# Side-chain changes in a minibinder against a protein adenylyltransferase

The target was a protein adenylyltransferase, or possibly one domain of it. The site was a largely helical surface rich in aromatic side chains.

Target sequence: MEESIRTRIDELLSVIRSFKDAERVRFIILYGSALRGEGWSDIDLAVYYDGTPDEAADFRLRVLCEVDEIFDVQIFQQLPLYVRVQVLRGEVIYCDSERFLHDIAWETVKEFDDFKHRFYDYIGMAPMR

Starting binder sequence: MSELEIEMNKILEELLKKKFGDDYYSFLENFFGGDLSDEDMEKYMEVQEEYYKQVYELLKKRQ

Computed backbone of the complex, before any changes:
């Protein structure tokens, strides 16, 4: 990750830490083109927010209102399964429990692998890899 | 696999074939291998939106 990107992310982290519900944030992961350091226009962050869907959506809007428009903040639990798997390949910016993150990652990858095998079984093909 | 799961898989397969055509199998390899281009990701997101709409209609009929 580029140092300029890290500086911008630290600014966002300061904003999140100022919220009364900051403790509901279980992890934040940087993914997408900014992680690769080339050709980026947005900084993509996925946040795991421990709350109802409405509470998570409100949290997301509050963050976006306080940070630079270059940030694309998403709620991890609301992302499509494929995207969640890609996010988990990213750089962990914040994590309050390594065990929790590991459990979520395992469940997500397992769910994706189960879907792969069921769908290939349905279409009558063995997975190529 | 339940009858509902079979019907949902059919909806998804048809939408993927419509969006990706003859390249459908290549898409699956890239999708499950984690190698989607940004363009294919955008196309997949459109498929997924329509998929949820059709699944909702399917579930409504079963009520």
């Amino acid at each position: 990750m580029e140092e300029s990107i890290r500086t911008r992310i630290d600014e966002l982290l300061s904003v999140i830490r100022s919220f009364k519900d900051a403790e509901r944030v279980r992890f934040i992961i940087l993914y997408g083109s900014a992680l690769r350091g080339e050709g980026w226009s947005d900084i993509d962050l996925a946040v795991y927010y421990d709350g109802t869907p409405d509470e998570a959506a409100d949290f997301r809007l509050r963050v976006l209102c306080e940070v630079d428009e270059i940030f694309d903040v998403q709620i991890f639990q609301q992302l499509p399964l494929y995207v969640r798997v890609q996010v988990l390949r990213g750089e962990v910016i914040y994590c309050d429990s390594e065990r929790f993150l590991h459990d979520i990652a395992w469940e997500t990858v397992k769910e994706f692998d189960d879907f792969k095998h069921r769908f290939y079984d349905y279409i009558g093909m063995a997975p190529m890899r | 696999m339940s009858e509902l799961e079979i019907e949902m898989n059919k909806i998804l397969e048809e939408l993927l074939k419509k969006k990706f055509g003859d390249d459908y199998y290549s898409f699956l390899e890239n999708f499950f291998g984690g190698d989607l281009s940004d363009e294919d990701m955008e196309k997949y997101m459109e498929v997924q939106e329509e998929y949820y709409k059709q699944v909702y209609e399917l579930l409504k009929k079963r009520q």

Binder helices 1 and 2 initially lay against target Phe112, Phe115, Phe119, Tyr120 and Tyr122, while helix 3 reached target Pro80 and Tyr82. All structures and binding effects described here were computed, not measured. Every change was made in the 63-residue binder, and each variant was built on and compared with the best design so far, called the reference.

## Asn9→Gln/Tyr25→Val/Leu28→His

The takeaway for Asn9→Gln/Tyr25→Val/Leu28→His was that predicted binding deteriorated sharply. Binder Asn9 had touched target Phe119 and Tyr122, Tyr25 target Met125, and Leu28 target Phe119 and Tyr120. Polar histidine may have suited that greasy patch poorly, but the variant could not be placed reliably.

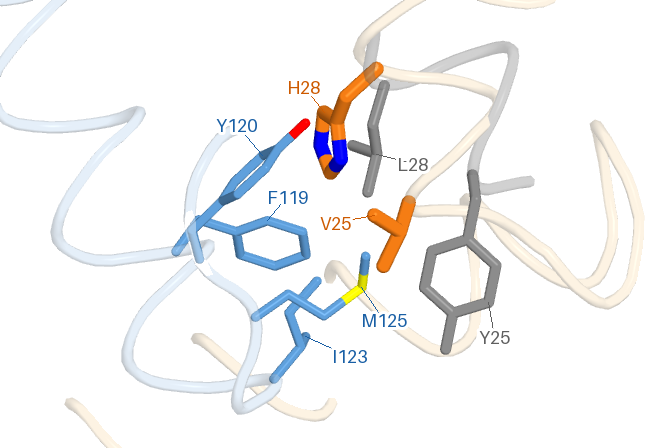
Leu28→His/Tyr25→Val laid onto the earlier pose near target Phe119, Tyr120 and Met125, with old side chains gray, new ones orange and target residues blue. Only one of the repeated predictions is pictured each time, with dashes for its possible hydrogen bonds; the text counts only contacts that most of the models share.

## Ile6→Pro/Glu29→Asp/Phe32→Trp

For Ile6→Pro/Glu29→Asp/Phe32→Trp, the predicted consequence was much worse binding. Binder Ile6 had grazed target Tyr122, Glu29 had met target Met128, and Phe32 had nestled among target Phe112, Phe115, Lys116 and Tyr120. No dependable pose emerged. Proline could have disrupted helix 1, or tryptophan crowded the aromatic cluster.

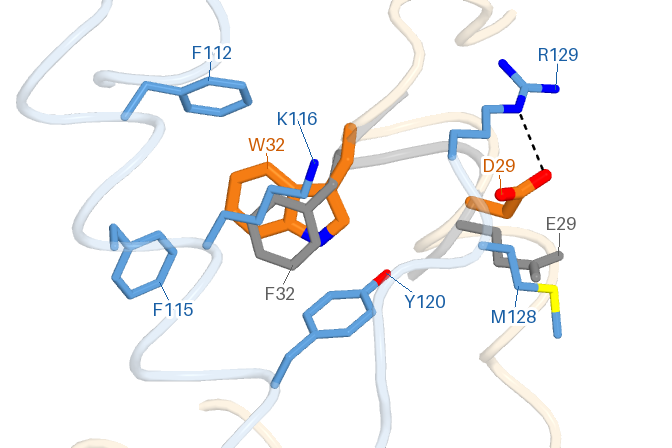
Phe32→Trp/Glu29→Asp with target Phe112, Phe115, Lys116, Tyr120 and Met128.

## Tyr25→Val/Glu29→Ala/Leu36→Phe

Versus the reference, Tyr25→Val/Glu29→Ala/Leu36→Phe was predicted to be a far weaker binder. The shorter side chains may have lost reach toward target Met125 and Met128, while binder position 36, a loop residue against target Tyr82, grew bulkier. An uncertain pose left the cause open.

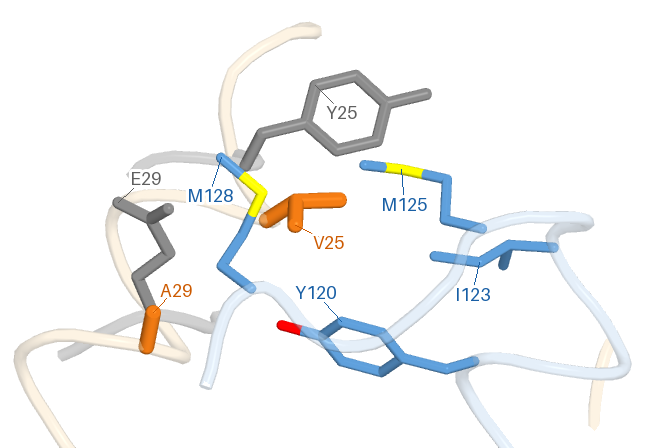
Glu29→Ala/Tyr25→Val laid onto the earlier pose near target Met125 and Met128.

## Met1→Phe/Phe31→Trp/Phe32→Leu

Against the reference, Met1→Phe/Phe31→Trp/Phe32→Leu lost heavily on predicted binding. Binder Met1 had rested on target Tyr122, and both helix 2 phenylalanines on target Phe112 and Phe115. Resizing the pair may have spoiled their fit, though no trustworthy complex was obtained.

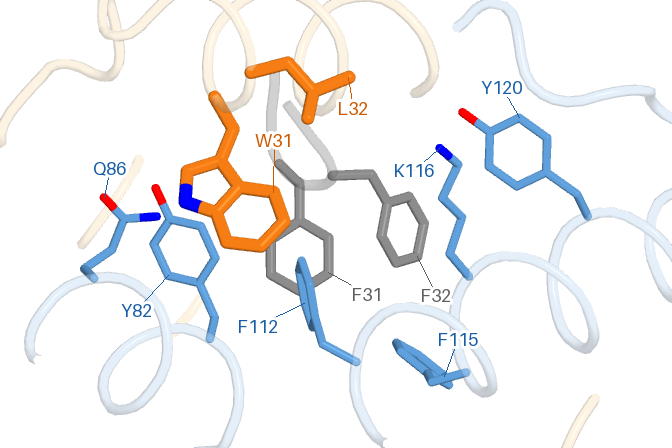
Phe31→Trp/Phe32→Leu laid onto the earlier pose near target Tyr82, Phe112 and Phe115.

## Asn9→Phe/Glu49→Tyr

With Asn9→Phe/Glu49→Tyr, the binder's predicted hold tightened. In helix 1, Phe9 kept asparagine's contacts with target Phe119 and Tyr122 and added Phe115 and Arg118. Neither residue at binder position 49 engaged the target steadily, so the larger nonpolar surface of Phe9 was the likelier, though unisolated, cause. Both changes were carried forward.

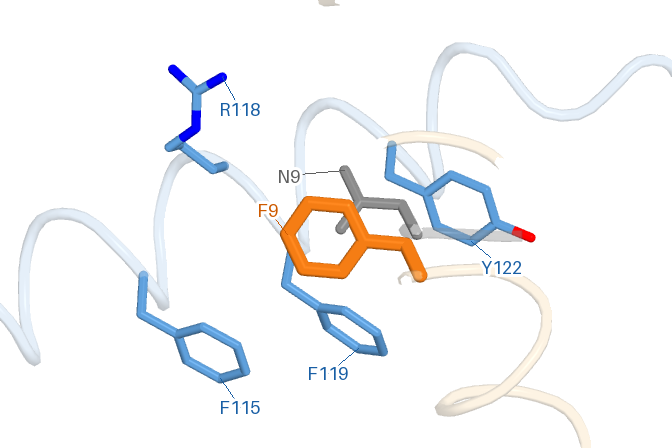
Asn9→Phe with target Phe115, Arg118, Phe119 and Tyr122.

## Leu12→Ile/Met45→Ile/Gln48→Met

Judged against the reference, Leu12→Ile/Met45→Ile/Gln48→Met conferred greatly improved predicted binding. Binder Ile12 only brushed target Phe115, on which leucine had packed. In helix 3, position 45 moved from target Pro80 to Val83, Met48 stayed against Pro80, and Tyr44 gained a hydrogen bond to the backbone of target Tyr82. A better nonpolar fit of this helix may explain the gain. This variant became the reference.

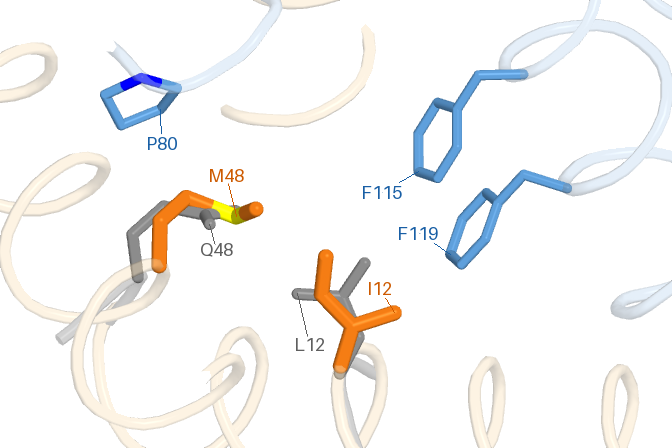
Leu12→Ile/Gln48→Met with target Pro80, Phe115 and Phe119.

## Glu13→His/Ile45→Glu

The takeaway for Glu13→His/Ile45→Glu was a steep decline in predicted binding. Binder His13 lay against target Phe119, Tyr122 and Ile123 but lacked glutamate's hydrogen bond to Tyr122. Binder Glu45 lost contact with target Val83, plausibly because a carboxylate prefers water to a hydrophobic neighbor.

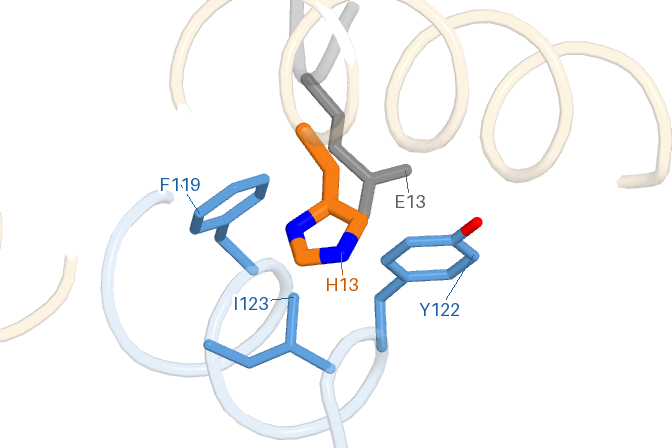
Glu13→His with target Phe119, Tyr122 and Ile123.

## Glu13→His/Met41→Ser

For Glu13→His/Met41→Ser, the computed consequence was much weaker binding. The pose shifted, and binder His13 traded target Tyr122 for Ile123. In helix 3, the small Ser41 kept none of methionine's packing against target Tyr82 and Gln86, so both ends of the site appeared to suffer.

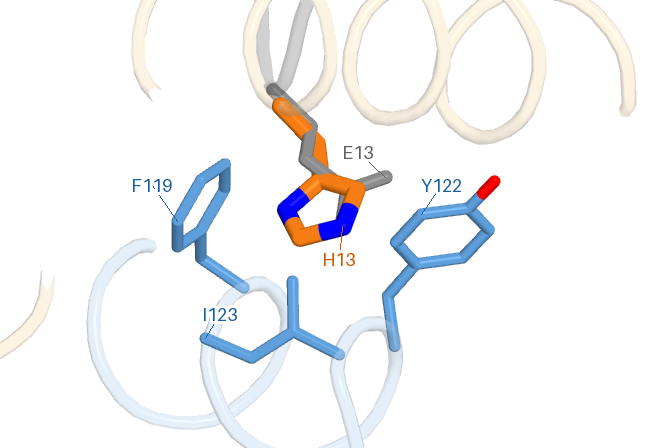
Glu13→His beside target Phe119, Tyr122 and Ile123.

## Glu13→His/Asn30→Asp/Met41→Ser

Versus the reference, Glu13→His/Asn30→Asp/Met41→Ser was probably the weaker binder. Binder His13 again lacked the hydrogen bond to target Tyr122, and Ser41 only skimmed target Tyr82. Adding Asn30→Asp softened the preceding variant's loss, which the contacts did not explain: aspartate merely gave up a faint touch on Tyr82.

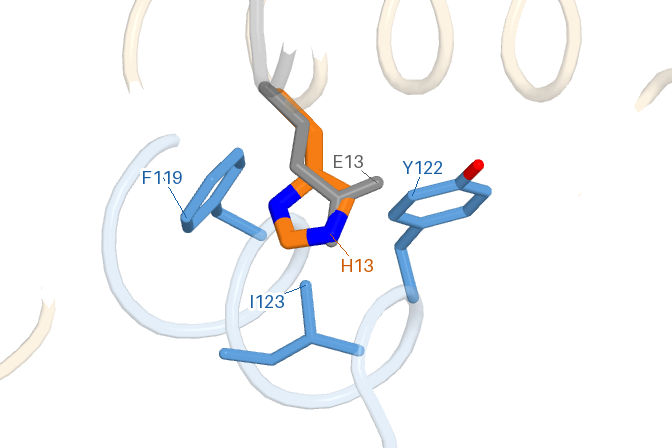
Glu13→His near target Phe119, Tyr122 and Ile123.

## Tyr44→Phe/Ile45→Glu

Against the reference, Tyr44→Phe/Ile45→Glu likely lost on binding by a wide margin. Lacking a hydroxyl, binder Phe44 still met target Tyr82 but lost the hydrogen bond to its backbone, along with packing on Pro80 and Val83. Binder Glu45 again left target Val83, suggesting that charge was unwelcome there.

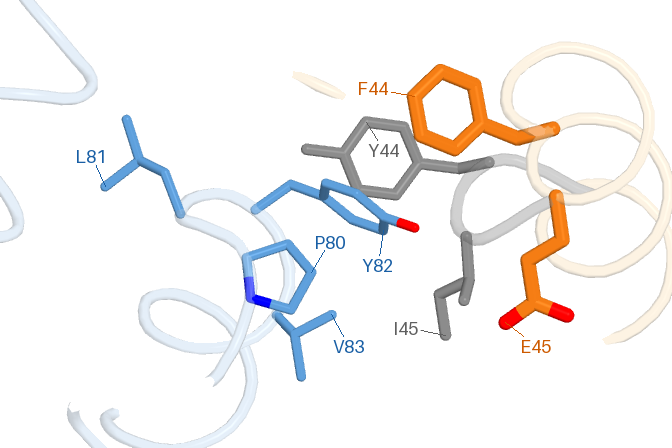
Tyr44→Phe/Ile45→Glu with target Pro80, Leu81, Tyr82 and Val83.

## Met1→His/Leu28→Ile

With Met1→His/Leu28→Ile, the modelled hold on the target loosened. Binder His1 retained target Tyr122 and added Arg118, while Ile28 met target Phe119 as leucine had. These contacts offered no explanation for the loss.

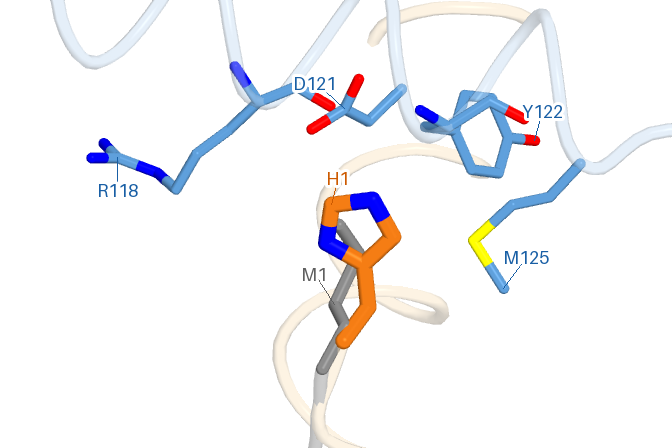
Met1→His with target Arg118, Asp121 and Tyr122.

## Ile6→Arg/Leu28→Lys

Judged against the reference, Ile6→Arg/Leu28→Lys conferred greatly diminished predicted binding. Binder Arg6 leaned more fully on target Tyr122 than isoleucine had, but Lys28 left target Phe119, and binder Phe32 lost target Phe112 and Phe115. A charge on the hydrophobic face of helix 2 may have unsettled its packing.

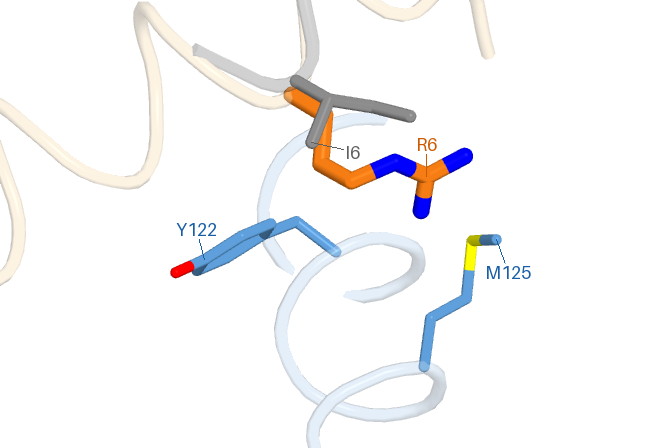
Ile6→Arg with target Tyr122 and Met125.

## Phe31→Tyr/Tyr44→Asp

The takeaway for Phe31→Tyr/Tyr44→Asp was that predicted binding fell markedly. Binder Phe31 had lain against target Tyr82, Phe112 and Phe115, and Tyr44 against target Pro80, Tyr82 and Val83. Both positions became more polar, perhaps too much so for those surroundings, but the variant had no reliable placement.

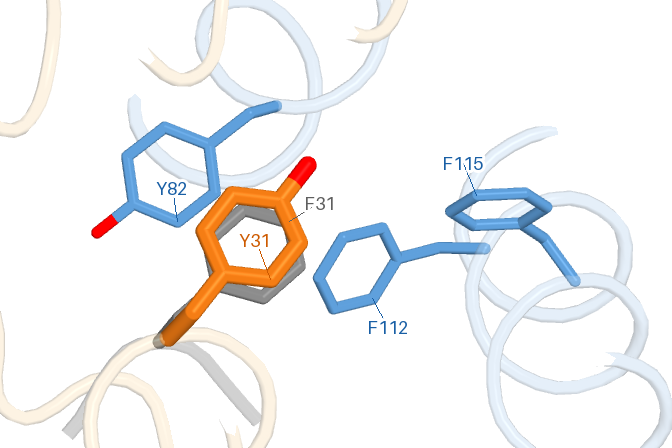
Phe31→Tyr with target Tyr82, Phe112 and Phe115.

## Met41→Ser/Tyr44→Phe/Tyr52→Asp

For Met41→Ser/Tyr44→Phe/Tyr52→Asp, the predicted consequence was improved binding. In a shifted pose, binder Ser41 lost methionine's contact with target Gln86 but hydrogen-bonded to Tyr82. Binder Phe44 gave up tyrosine's hydrogen bond and packed on target Tyr82 and Phe112, while Asp52 settled against target Pro80, which Tyr52 had only grazed. Binder Ile12 and Leu16 also closed onto target Phe119.

Ser41 and Phe44 had each appeared in weaker variants, so their value probably depended on this combination and pose. All three changes were carried forward.

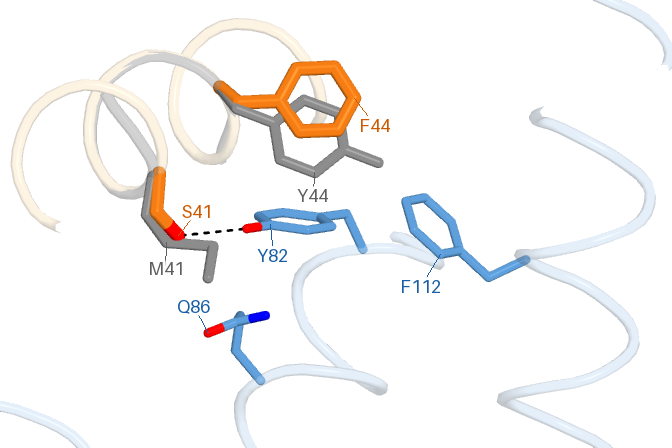
Tyr44→Phe/Met41→Ser with target Tyr82, Gln86 and Phe112, the old binder laid onto the new pose.

## Phe9→Trp/Leu36→Ala

Versus the reference, Phe9→Trp/Leu36→Ala was expected to be a much weaker binder. Binder Trp9 kept phenylalanine's partners, and Ala36 lost only a marginal contact with target Tyr82. However, binder Phe31 lost its backbone hydrogen bond to target Lys116, and Phe32 left target Phe119. Either the larger ring or the trimmed loop residue may have displaced helix 2.

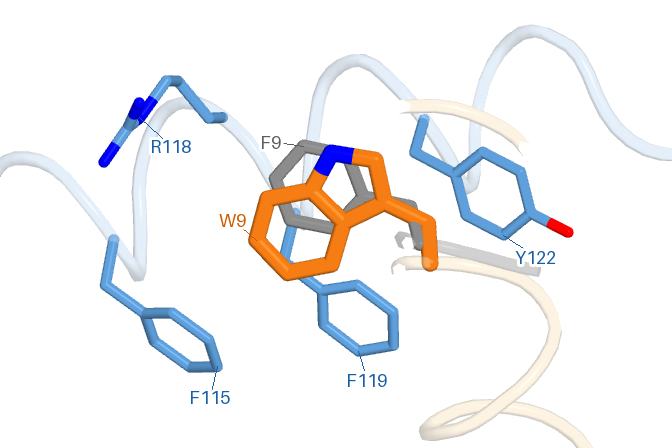
Phe9→Trp with target Phe115, Arg118, Phe119 and Tyr122.

## Glu13→Ile/Ile45→Lys

Against the reference, Glu13→Ile/Ile45→Lys likely lost substantially on binding. The pose moved, and binder Ile13 touched target Phe119, Tyr122 and Ile123 but could not form glutamate's hydrogen bond. Binder Lys45 abandoned target Tyr82 and Val83, suggesting that positive charge suited this position no better than negative.

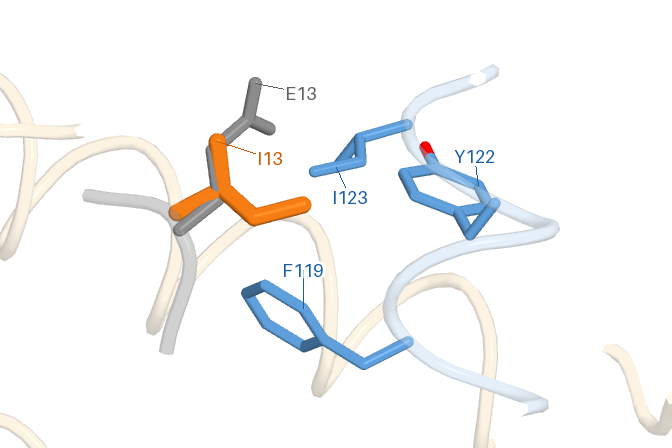
Glu13→Ile with target Phe119, Tyr122 and Ile123.

## Glu5→Trp/Phe9→Met/Tyr49→Met

With Glu5→Trp/Phe9→Met/Tyr49→Met, the predicted hold loosened greatly. Binder Glu5 had formed a salt bridge with target Arg118, Phe9 had sat beside that arginine, and Tyr49 had come to cover target Pro80 and Val83. Losing the charge pair and both original rings was a plausible cause, although no credible pose was available to confirm it.

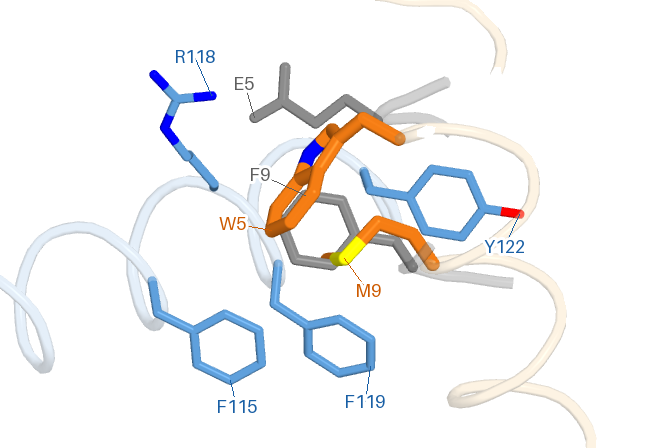
Phe9→Met/Glu5→Trp with target Phe115, Arg118, Phe119 and Tyr122.

## The final design and what the predictions favored

The best design carried Asn9→Phe/Leu12→Ile/Met41→Ser/Tyr44→Phe/Met45→Ile/Gln48→Met/Glu49→Tyr/Tyr52→Asp. It had a confidently modelled interface and was predicted to bind far better than the starting design.

Final binder sequence: MSELEIEMFKIIEELLKKKFGDDYYSFLENFFGGDLSDEDSEKFIEVMYEYDKQVYELLKKRQ

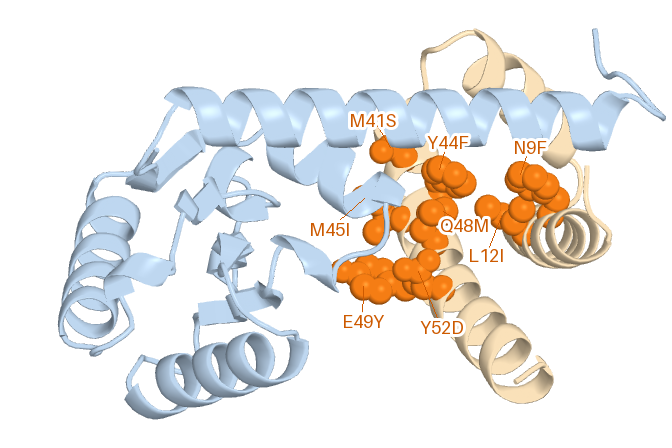
The final complex, with the target pale blue, the binder pale orange and side chains differing from the start as orange spheres.

Because changes came in groups, these preferences were inferences. Against the target's aromatic stretch from Phe112 to Tyr122, the predictions favored phenylalanine at binder positions 9, 31 and 32, supported by aliphatic residues at 12 and 16. Glutamates at binder positions 5 and 13 supplied a salt bridge to target Arg118 and a hydrogen bond to target Tyr122.

Around target Pro80, Tyr82 and Val83, the predictions favored a largely nonpolar helix 3 face of Phe44, Ile45, Met48 and Tyr49. Binder Ser41 and Phe44 were favored only when introduced together with Asp52.

The predictions disfavored variants with charge at binder positions 28, 44 or 45, proline in helix 1, tryptophan in place of Phe9, Phe31 or Phe32, or any tested replacement of Glu13, even one that touched more of the target.